Side-chain replacements in a minibinder against a Bacteriovorax fimbrial protein

The target is a fimbrial protein from Bacteriovorax.

Target sequence: MKKLLAGATILLMTTSSFAATTGTLLLQGLVAQKISVFVTSQAIASTLDLSTSQTDLVVATMNEKSNSKSGYKMTISSANLSKLKRTDGLEILSYTMKYNGSAVALSSAAGSTITNSSASSVNVNRNVSISYTGISAELMVEGTYADTVTFTIAAN

Starting binder sequence: DPNKFTEKEMILQNNLYASLQQKANTGDPAAIAKFLAFLKIARTEPTAELKANLPDRIKEFGQ

This is the structural model for those sequences.
């Protein structure tokens, strides 16, 4: 079968080393995005003495974690717009908040946004503090005065 | 909704409330009487009337 030998010779001339001189191995892994916030409240946060003035009273510690390459933002809002409000009533006591020592505007439902644009990994604890002028109990209606503050973390 | 405060109306109501409360808390008898009169209105009027009268309440009590 001399035709097969001639064909084999042609194949040897076309089988130059294009397919066999190098090989590649792809090694690959995924690090998933991890972003979280965790509130640790102080006992005093649920037992506030509304008749005694407070200045920068620490009421919680916030843990912020992020591995986002674009950074992250924290949005802080309150249900009652920075007011301790009596359940089922219009009665209030005004307070102000600081986060990590800086004032937070809570006067609108949109709240306040703090942006961190760093690509660095973050794992930090930050204080939440409040201030208010004490009001005489004779000027307040009896009841539970409360506000709910929401901390929302998101990637940029 | 005529039976629900808007955010803007709640801010105005809260600002008036807080102003009267702080003045009363100084112990001034006229300020206390004014605040207690305001509290009686806030506790007894329906929400629709509180909303409708809010501009007049600001003028009346906001001095």
């Amino acid at each position: 079968m001399k035709k097969l030998l001639a064909g084999a010779t042609i194949l040897l001339m076309t089988t130059s080393s294009f397919a066999a001189t190098t090989g590649t191995l792809l090694l690959q892994g995924l690090v998933a995005q991890k972003i979280s916030v965790f509130v640790t409240s102080q006992a005093i946060a649920s037992t506030l003495d509304l008749s005694t003035s407070q200045t920068d009273l620490v009421v919680a510690t916030m843990n912020e974690k992020s591995n986002s390459k674009s950074g992250y933002k924290m949005t802080i809002s309150s249900a009652n717009l920075s007011k301790l409000k009596r359940t089922d009533g219009l009665e209030i006591l005004s307070y102000t908040m600081k986060y990590n020592g800086s004032a937070v505007a809570l006067s609108s439902a949109a709240g306040s946004t703090i942006t961190n644009s760093s690509a660095s990994s973050v794992n930090v604890n930050r204080n939440v503090s409040i201030s208010y002028t004490g009001i005489s109990a004779e000027l307040m209606v009896e009841g539970t005065y409360a506000d709910t503050v929401t901390f929302t973390i998101a990637a940029n | 909704d005529p039976n629900k405060f808007t955010e803007k109306e709640m801010i105005l109501q809260n600002n008036l409330y807080a102003s009267l409360q702080q003045k009363a808390n100084t112990g001034d008898p006229a300020a206390i009487a004014k605040f207690l009169a305001f509290l009686k209105i806030a506790r007894t009027e329906p929400t629709a009337e509180l909303k409708a009268n809010l501009p007049d309440r600001i003028k009346e009590f906001g001095q």

All structures and binding outcomes described here are computed predictions, not laboratory measurements.

1. Is Q22K predicted to compromise binding relative to the starting binder, the first parent sequence? No, predicted binding is intact. Q22, in the binder's first helix, rests against T133 in a target loop, whereas lysine finds no lasting partner. The contact with T133 therefore seems to contribute little. With nothing gained, the parent sequence keeps Q22.

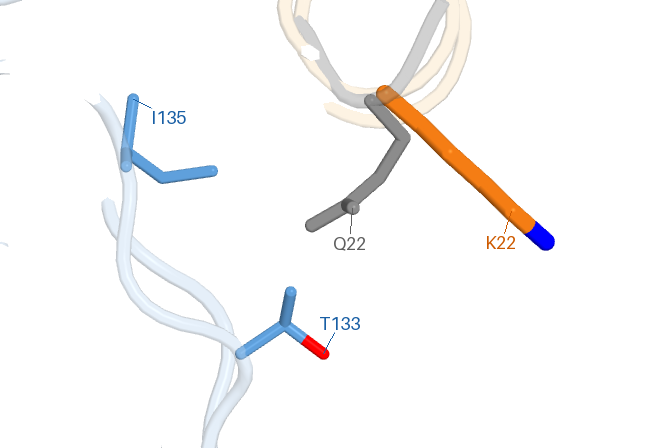
Q22K beside target T133 and I135, with the old side chain in gray, the new one in orange and target residues in blue. The close-ups each come from a single predicted structure, whose polar contacts are dashed; the text counts only contacts that most of the models share.

2. Is the Q21F design expected to gain or lose affinity for the target? It is expected to lose a great deal. Q21, in the first helix, hydrogen-bonds to the backbone of target I92, a strand residue, and lies against target I135. With phenylalanine, the binder has no reliable modelled position on the target. The ring cannot form that hydrogen bond and may be too bulky for the site. Q21 stays.

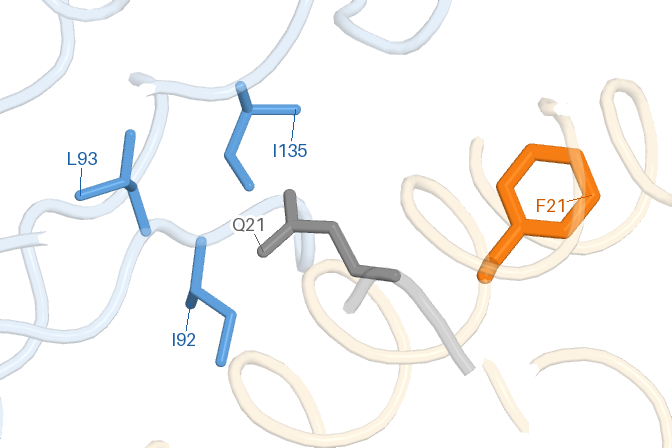
Q21F laid onto the parent's pose, with target I92, L93 and I135.

3. Is the predicted effect of A18S on affinity enhancing, neutral or detrimental? Enhancing. A18, in the first helix, only grazes the target strand residues I92 and S94. Serine adds a hydroxyl that hydrogen-bonds to S94, which plausibly helps by giving a polar neighbor a partner with very little added bulk. A18S is carried forward into the parent sequence.

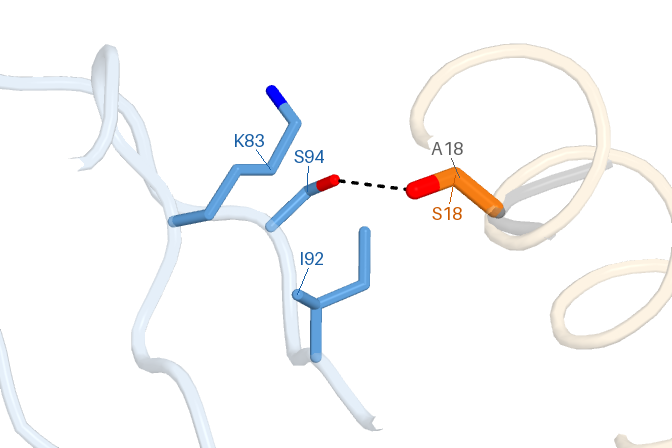
A18S with target K83, I92 and S94.

4. Would A24V be a step backward for this binder? Yes, predicted binding worsens sharply. A24, in the first helix, sits against L139 in a target helix, and the valine design yields no dependable arrangement of the complex. A larger hydrophobic group might seem a good match for leucine, but there may be room only for alanine's methyl group. Valine's branching next to the backbone also suits a helix less well. The parent sequence keeps A24.

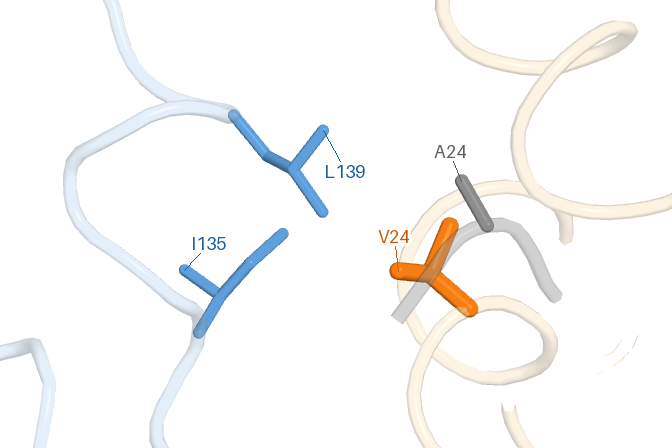
A24V with target I135 and L139.

5. Would the I32E design bind more weakly than the parent sequence, or more strongly? More weakly, the prediction says. I32, in the binder's second helix, also presses against target L139, while glutamate makes only glancing contact there. The likely cost is the exchange of a nonpolar partner for a charged group that prefers water to the surface of a leucine. I32 is retained.

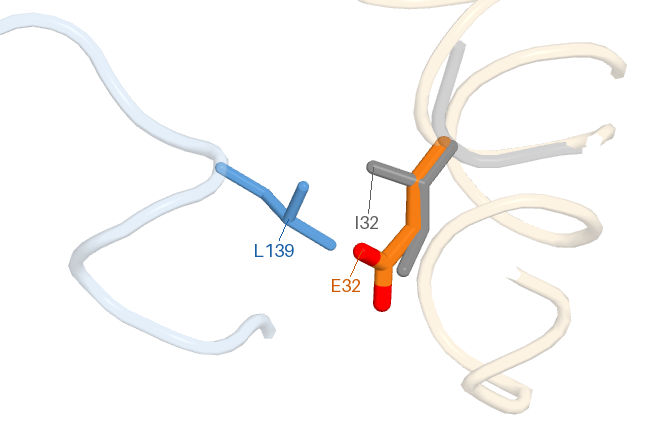
I32E with target L139.

6. Does A42V compromise binding? It doesn't; it is predicted to strengthen it. A42, in the second helix, scarcely reaches L90 in a target loop, and valine extends far enough to nestle against it. The same replacement fares badly at position 24, where alanine already meets the target. Here there appears to be a gap for the extra carbons to fill. A42V joins A18S in the parent sequence.

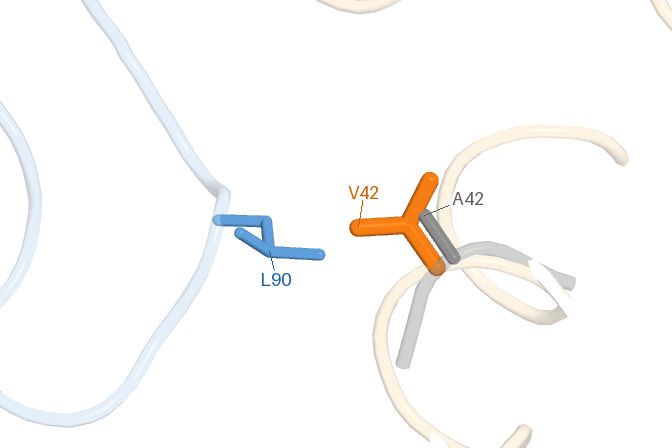
A42V with target L90.

7. Is the M10E design likely to gain or lose affinity? Likely neither; computed affinity holds. M10, in the first helix, brushes target K85 and L90. Glutamate forms a salt bridge with K85 and leans on target L81, yet these new contacts bring no clear benefit. One possible reason is that pairing the charges only just repays the cost of taking water away from them. The parent sequence keeps M10.

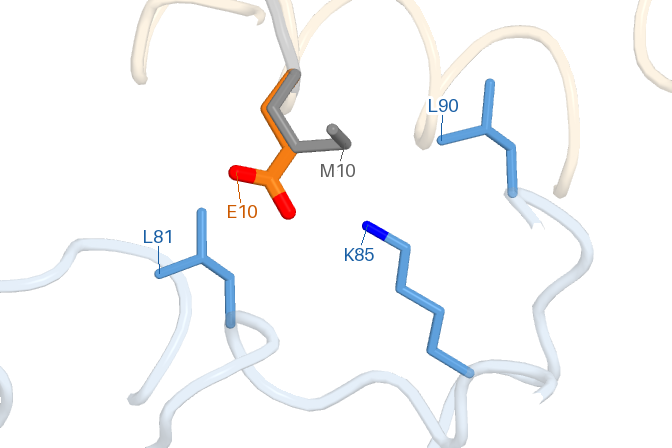
M10E with target L81, K85 and L90.

8. How should the predicted effect of L39R on affinity be classified: enhancing, neutral or detrimental? Enhancing. L39, in the second helix, lies against V141 in a target loop. Arginine preserves that contact and adds a hydrogen bond to the backbone of target L139. Its long stem can stand in for leucine while its tip reaches a polar partner, which probably accounts for the gain. Nearby, binder R43 now packs against target E91, though it also comes close to the like charge of target R86. L39R is carried forward with A18S and A42V.

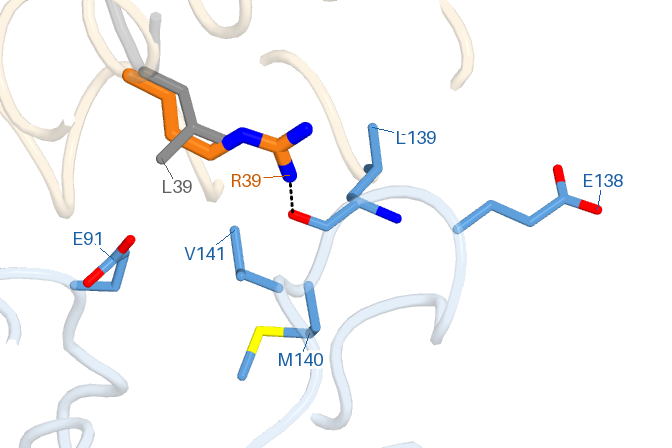
L39R with target E91, E138, L139, M140 and V141.

9. Would Y17K set this binder back? Yes, predicted binding becomes far worse. Y17, in the first helix, lies across target E91 and I92, and with lysine no trustworthy bound pose emerges. A positive charge near E91 might look attractive, but a slender, flexible chain apparently cannot substitute for the broad surface of tyrosine. Y17 stays.

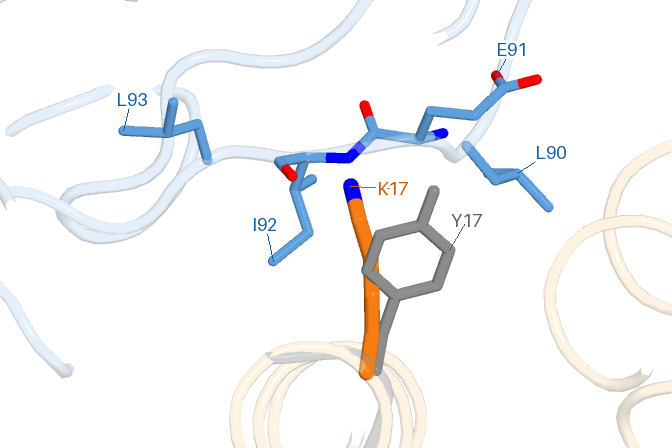
Y17K laid onto the parent's pose, with target L90, E91, I92 and L93.

10. Would the Y17L design be a weaker or a stronger binder than the parent sequence? Much weaker, as modelled. Where tyrosine covers target E91 and I92, leucine also leaves the binder without a reliable placement. Taken with Y17K, this suggests that neither charge nor hydrophobicity alone is enough. The site seems to need tyrosine's flat ring, its hydroxyl or both, and the parent sequence keeps it.

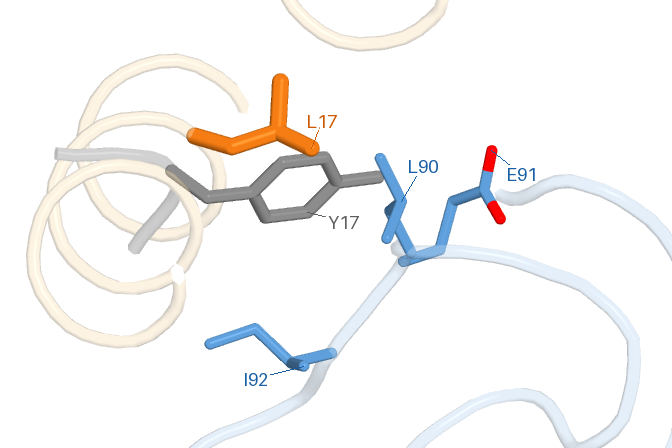
Y17L with target L90, E91 and I92.

11. Is binding compromised by F35Y? No, it is predicted to remain about the same. F35, in the second helix, rests on target L139. Tyrosine maintains this packing and adds a hydrogen bond to the backbone of the same residue. The shared ring probably does the useful work, while the hydroxyl may simply trade a bond to water for one to the target. F35 remains in the parent sequence.

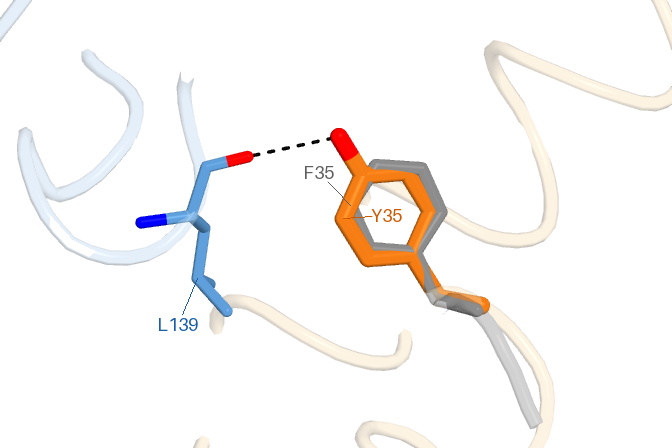
F35Y with target L139.

12. Should the V42M design be expected to gain or lose affinity? Neither; predicted affinity holds. Methionine keeps valine's contact with target L90 and also reaches target E91. The position evidently accepts a longer nonpolar side chain, but once L90 is covered, extra reach seems to add little. The parent sequence keeps V42.

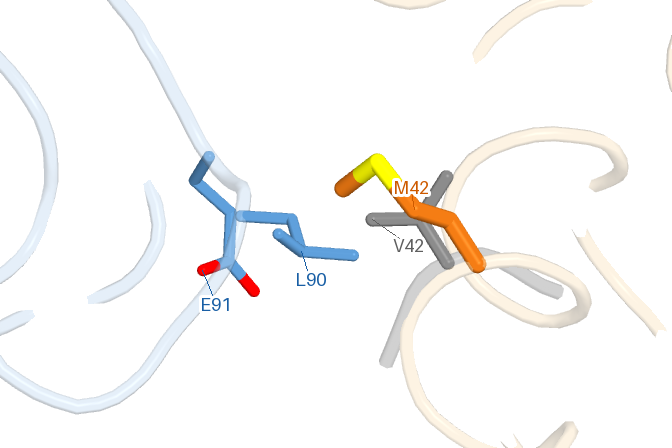
V42M with target L90 and E91.

13. Is V42T enhancing, neutral or detrimental for computed affinity? Strongly detrimental. Threonine has nearly valine's shape, with a hydroxyl in place of a methyl group, yet it hardly meets target L90. Binder F5 also loses L90, binder N14 loses target K83, and binder Y17 loses target E91. Binder R43 gains packing on L90 and a hydrogen bond to its backbone, without rescuing the design. Since valine and methionine both serve and alanine does less well, the position appears to need enough nonpolar surface to cover L90. V42 stays.

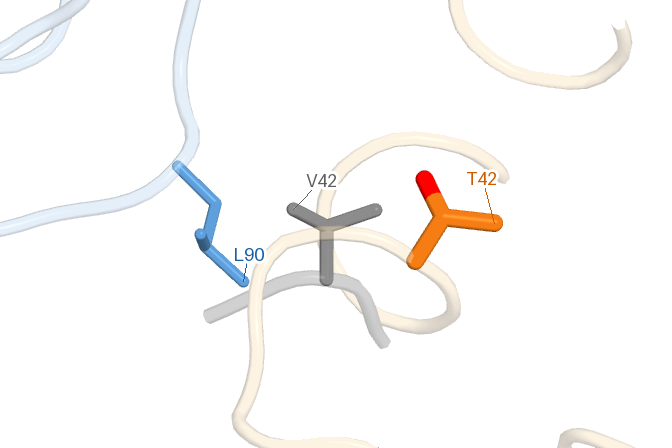
V42T with target L90.

14. Would Q21R be a step backward? Yes, a large one in predicted binding. Like glutamine, arginine hydrogen-bonds to the backbone of target I92 and touches target I135. It also reaches target M140, and binder N25 picks up target L139. Farther along the first helix, however, binder E7 loses its hydrogen bond to the backbone of target A109, while binder I11 and N14 part from target L81 and K83, respectively. The longer side chain may fit locally only by unseating the other end of the helix. Q21 is retained.

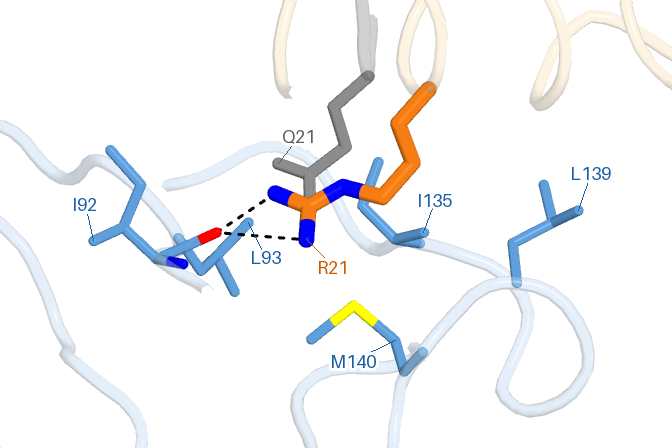
Q21R with target I92, L93, I135, L139 and M140.

15. Would the Q21M design bind more weakly or more strongly than the parent sequence? It is expected to bind more weakly. Methionine lies against target L93 and I135 but gives up the hydrogen bond to the backbone of target I92. Binder Q22 loses target T133, binder N25 gains target L139, and binder S18 recovers its bond to target S94, which the current parent's model lacks. The setback is milder than with phenylalanine or arginine, perhaps because methionine is closer to glutamine in size. Both fit and hydrogen bonding seem to matter, and Q21 stays.

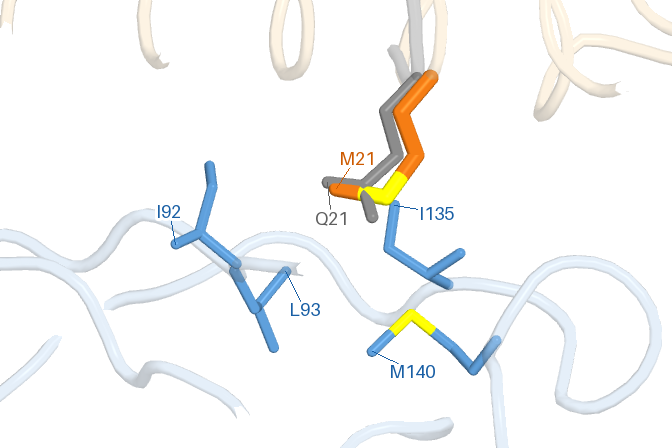
Q21M with target I92, L93, I135 and M140.

16. Does N14I compromise binding? Yes, predicted binding is severely compromised. N14, in the first helix, sits against the target strand residues K83 and I92. Isoleucine instead meets the target loop residues L90 and E91, and the binder shifts. Binder F5, E7 and I11 lose their respective contacts with target L90, A109 and L81. New contacts from binder M10 to target L90, and from binder Q21 and N25 to target L139, do not compensate. The compact, polar asparagine may allow a seating that branched, nonpolar isoleucine disturbs. The parent sequence keeps N14.

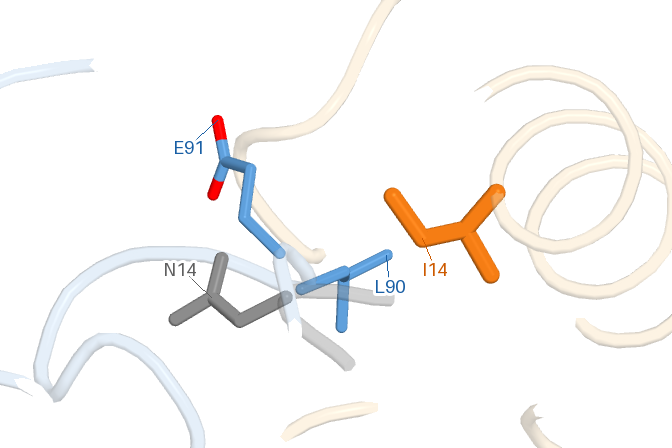
N14I with target L90 and E91, the parent binder laid onto the new pose.

17. Is the F35L design likely to gain or lose affinity? It is predicted to lose heavily. Phenylalanine packs against target L139, whereas the leucine design has no dependable bound arrangement from which to read contacts. Because tyrosine is tolerated here and leucine is not, the size and flat face of an aromatic ring probably matter more than hydrophobicity alone. F35 stays.

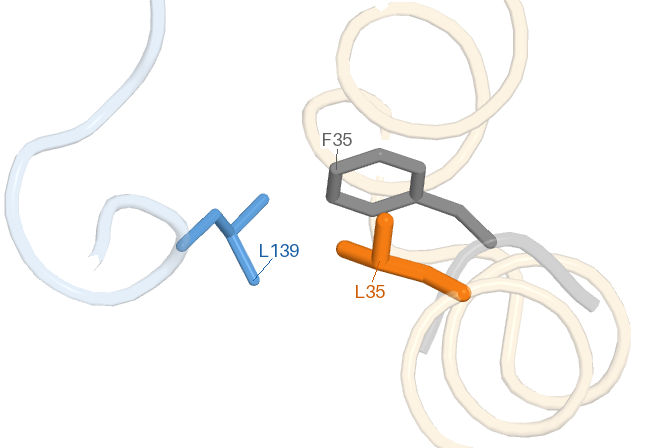
F35L with target L139.

The best design of the series is A18S/L39R/A42V, which has a confidently modelled interface and is predicted to bind far better than the starting binder.

Its sequence is: DPNKFTEKEMILQNNLYSSLQQKANTGDPAAIAKFLAFRKIVRTEPTAELKANLPDRIKEFGQ

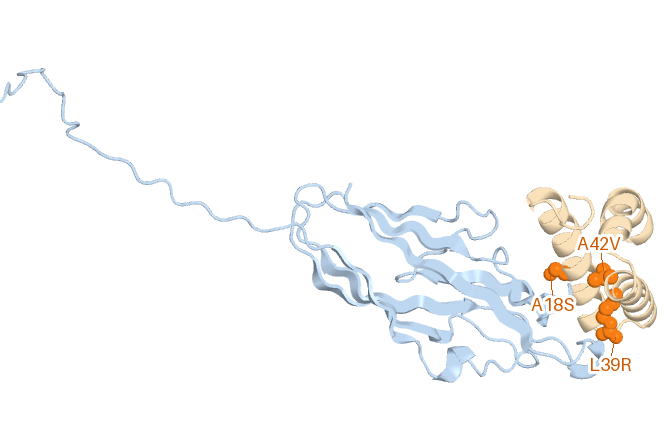
The whole final complex, with the target in pale blue, the binder in pale orange and the side chains of A18S/L39R/A42V as orange spheres.

Against this target, the predictions favor a binder that covers the target leucines L139 and L90 with well-fitted nonpolar groups. Around L139, that means a small alanine at binder position 24, a hydrophobic residue such as isoleucine at 32 and an aromatic ring at 35. At L90, it means valine or methionine at binder position 42. Tyrosine is preferred at binder position 17, where it lies across target E91 and I92.

The predictions also favor polar side chains of the appropriate length. Binder Q21 bonds to the backbone of target I92, binder R39 reaches the backbone of target L139 while covering V141, and binder N14 fits against target K83 and I92. Serine is preferred to alanine at binder position 18, although its bond to target S94 does not persist in the final model. Binder positions 10 and 22 appear more forgiving, accepting glutamate and lysine, respectively.

The replacements to avoid, by these predictions, are those that add bulk at binder position 21 or 24, remove the hydrogen bond at 21, take away the ring at 17 or 35, put a polar group at 32 or 42, or place a branched hydrophobic residue at 14. An extra salt bridge or hydrogen bond does not by itself promise better predicted binding, so each new contact is best judged alongside what happens to the rest of the interface.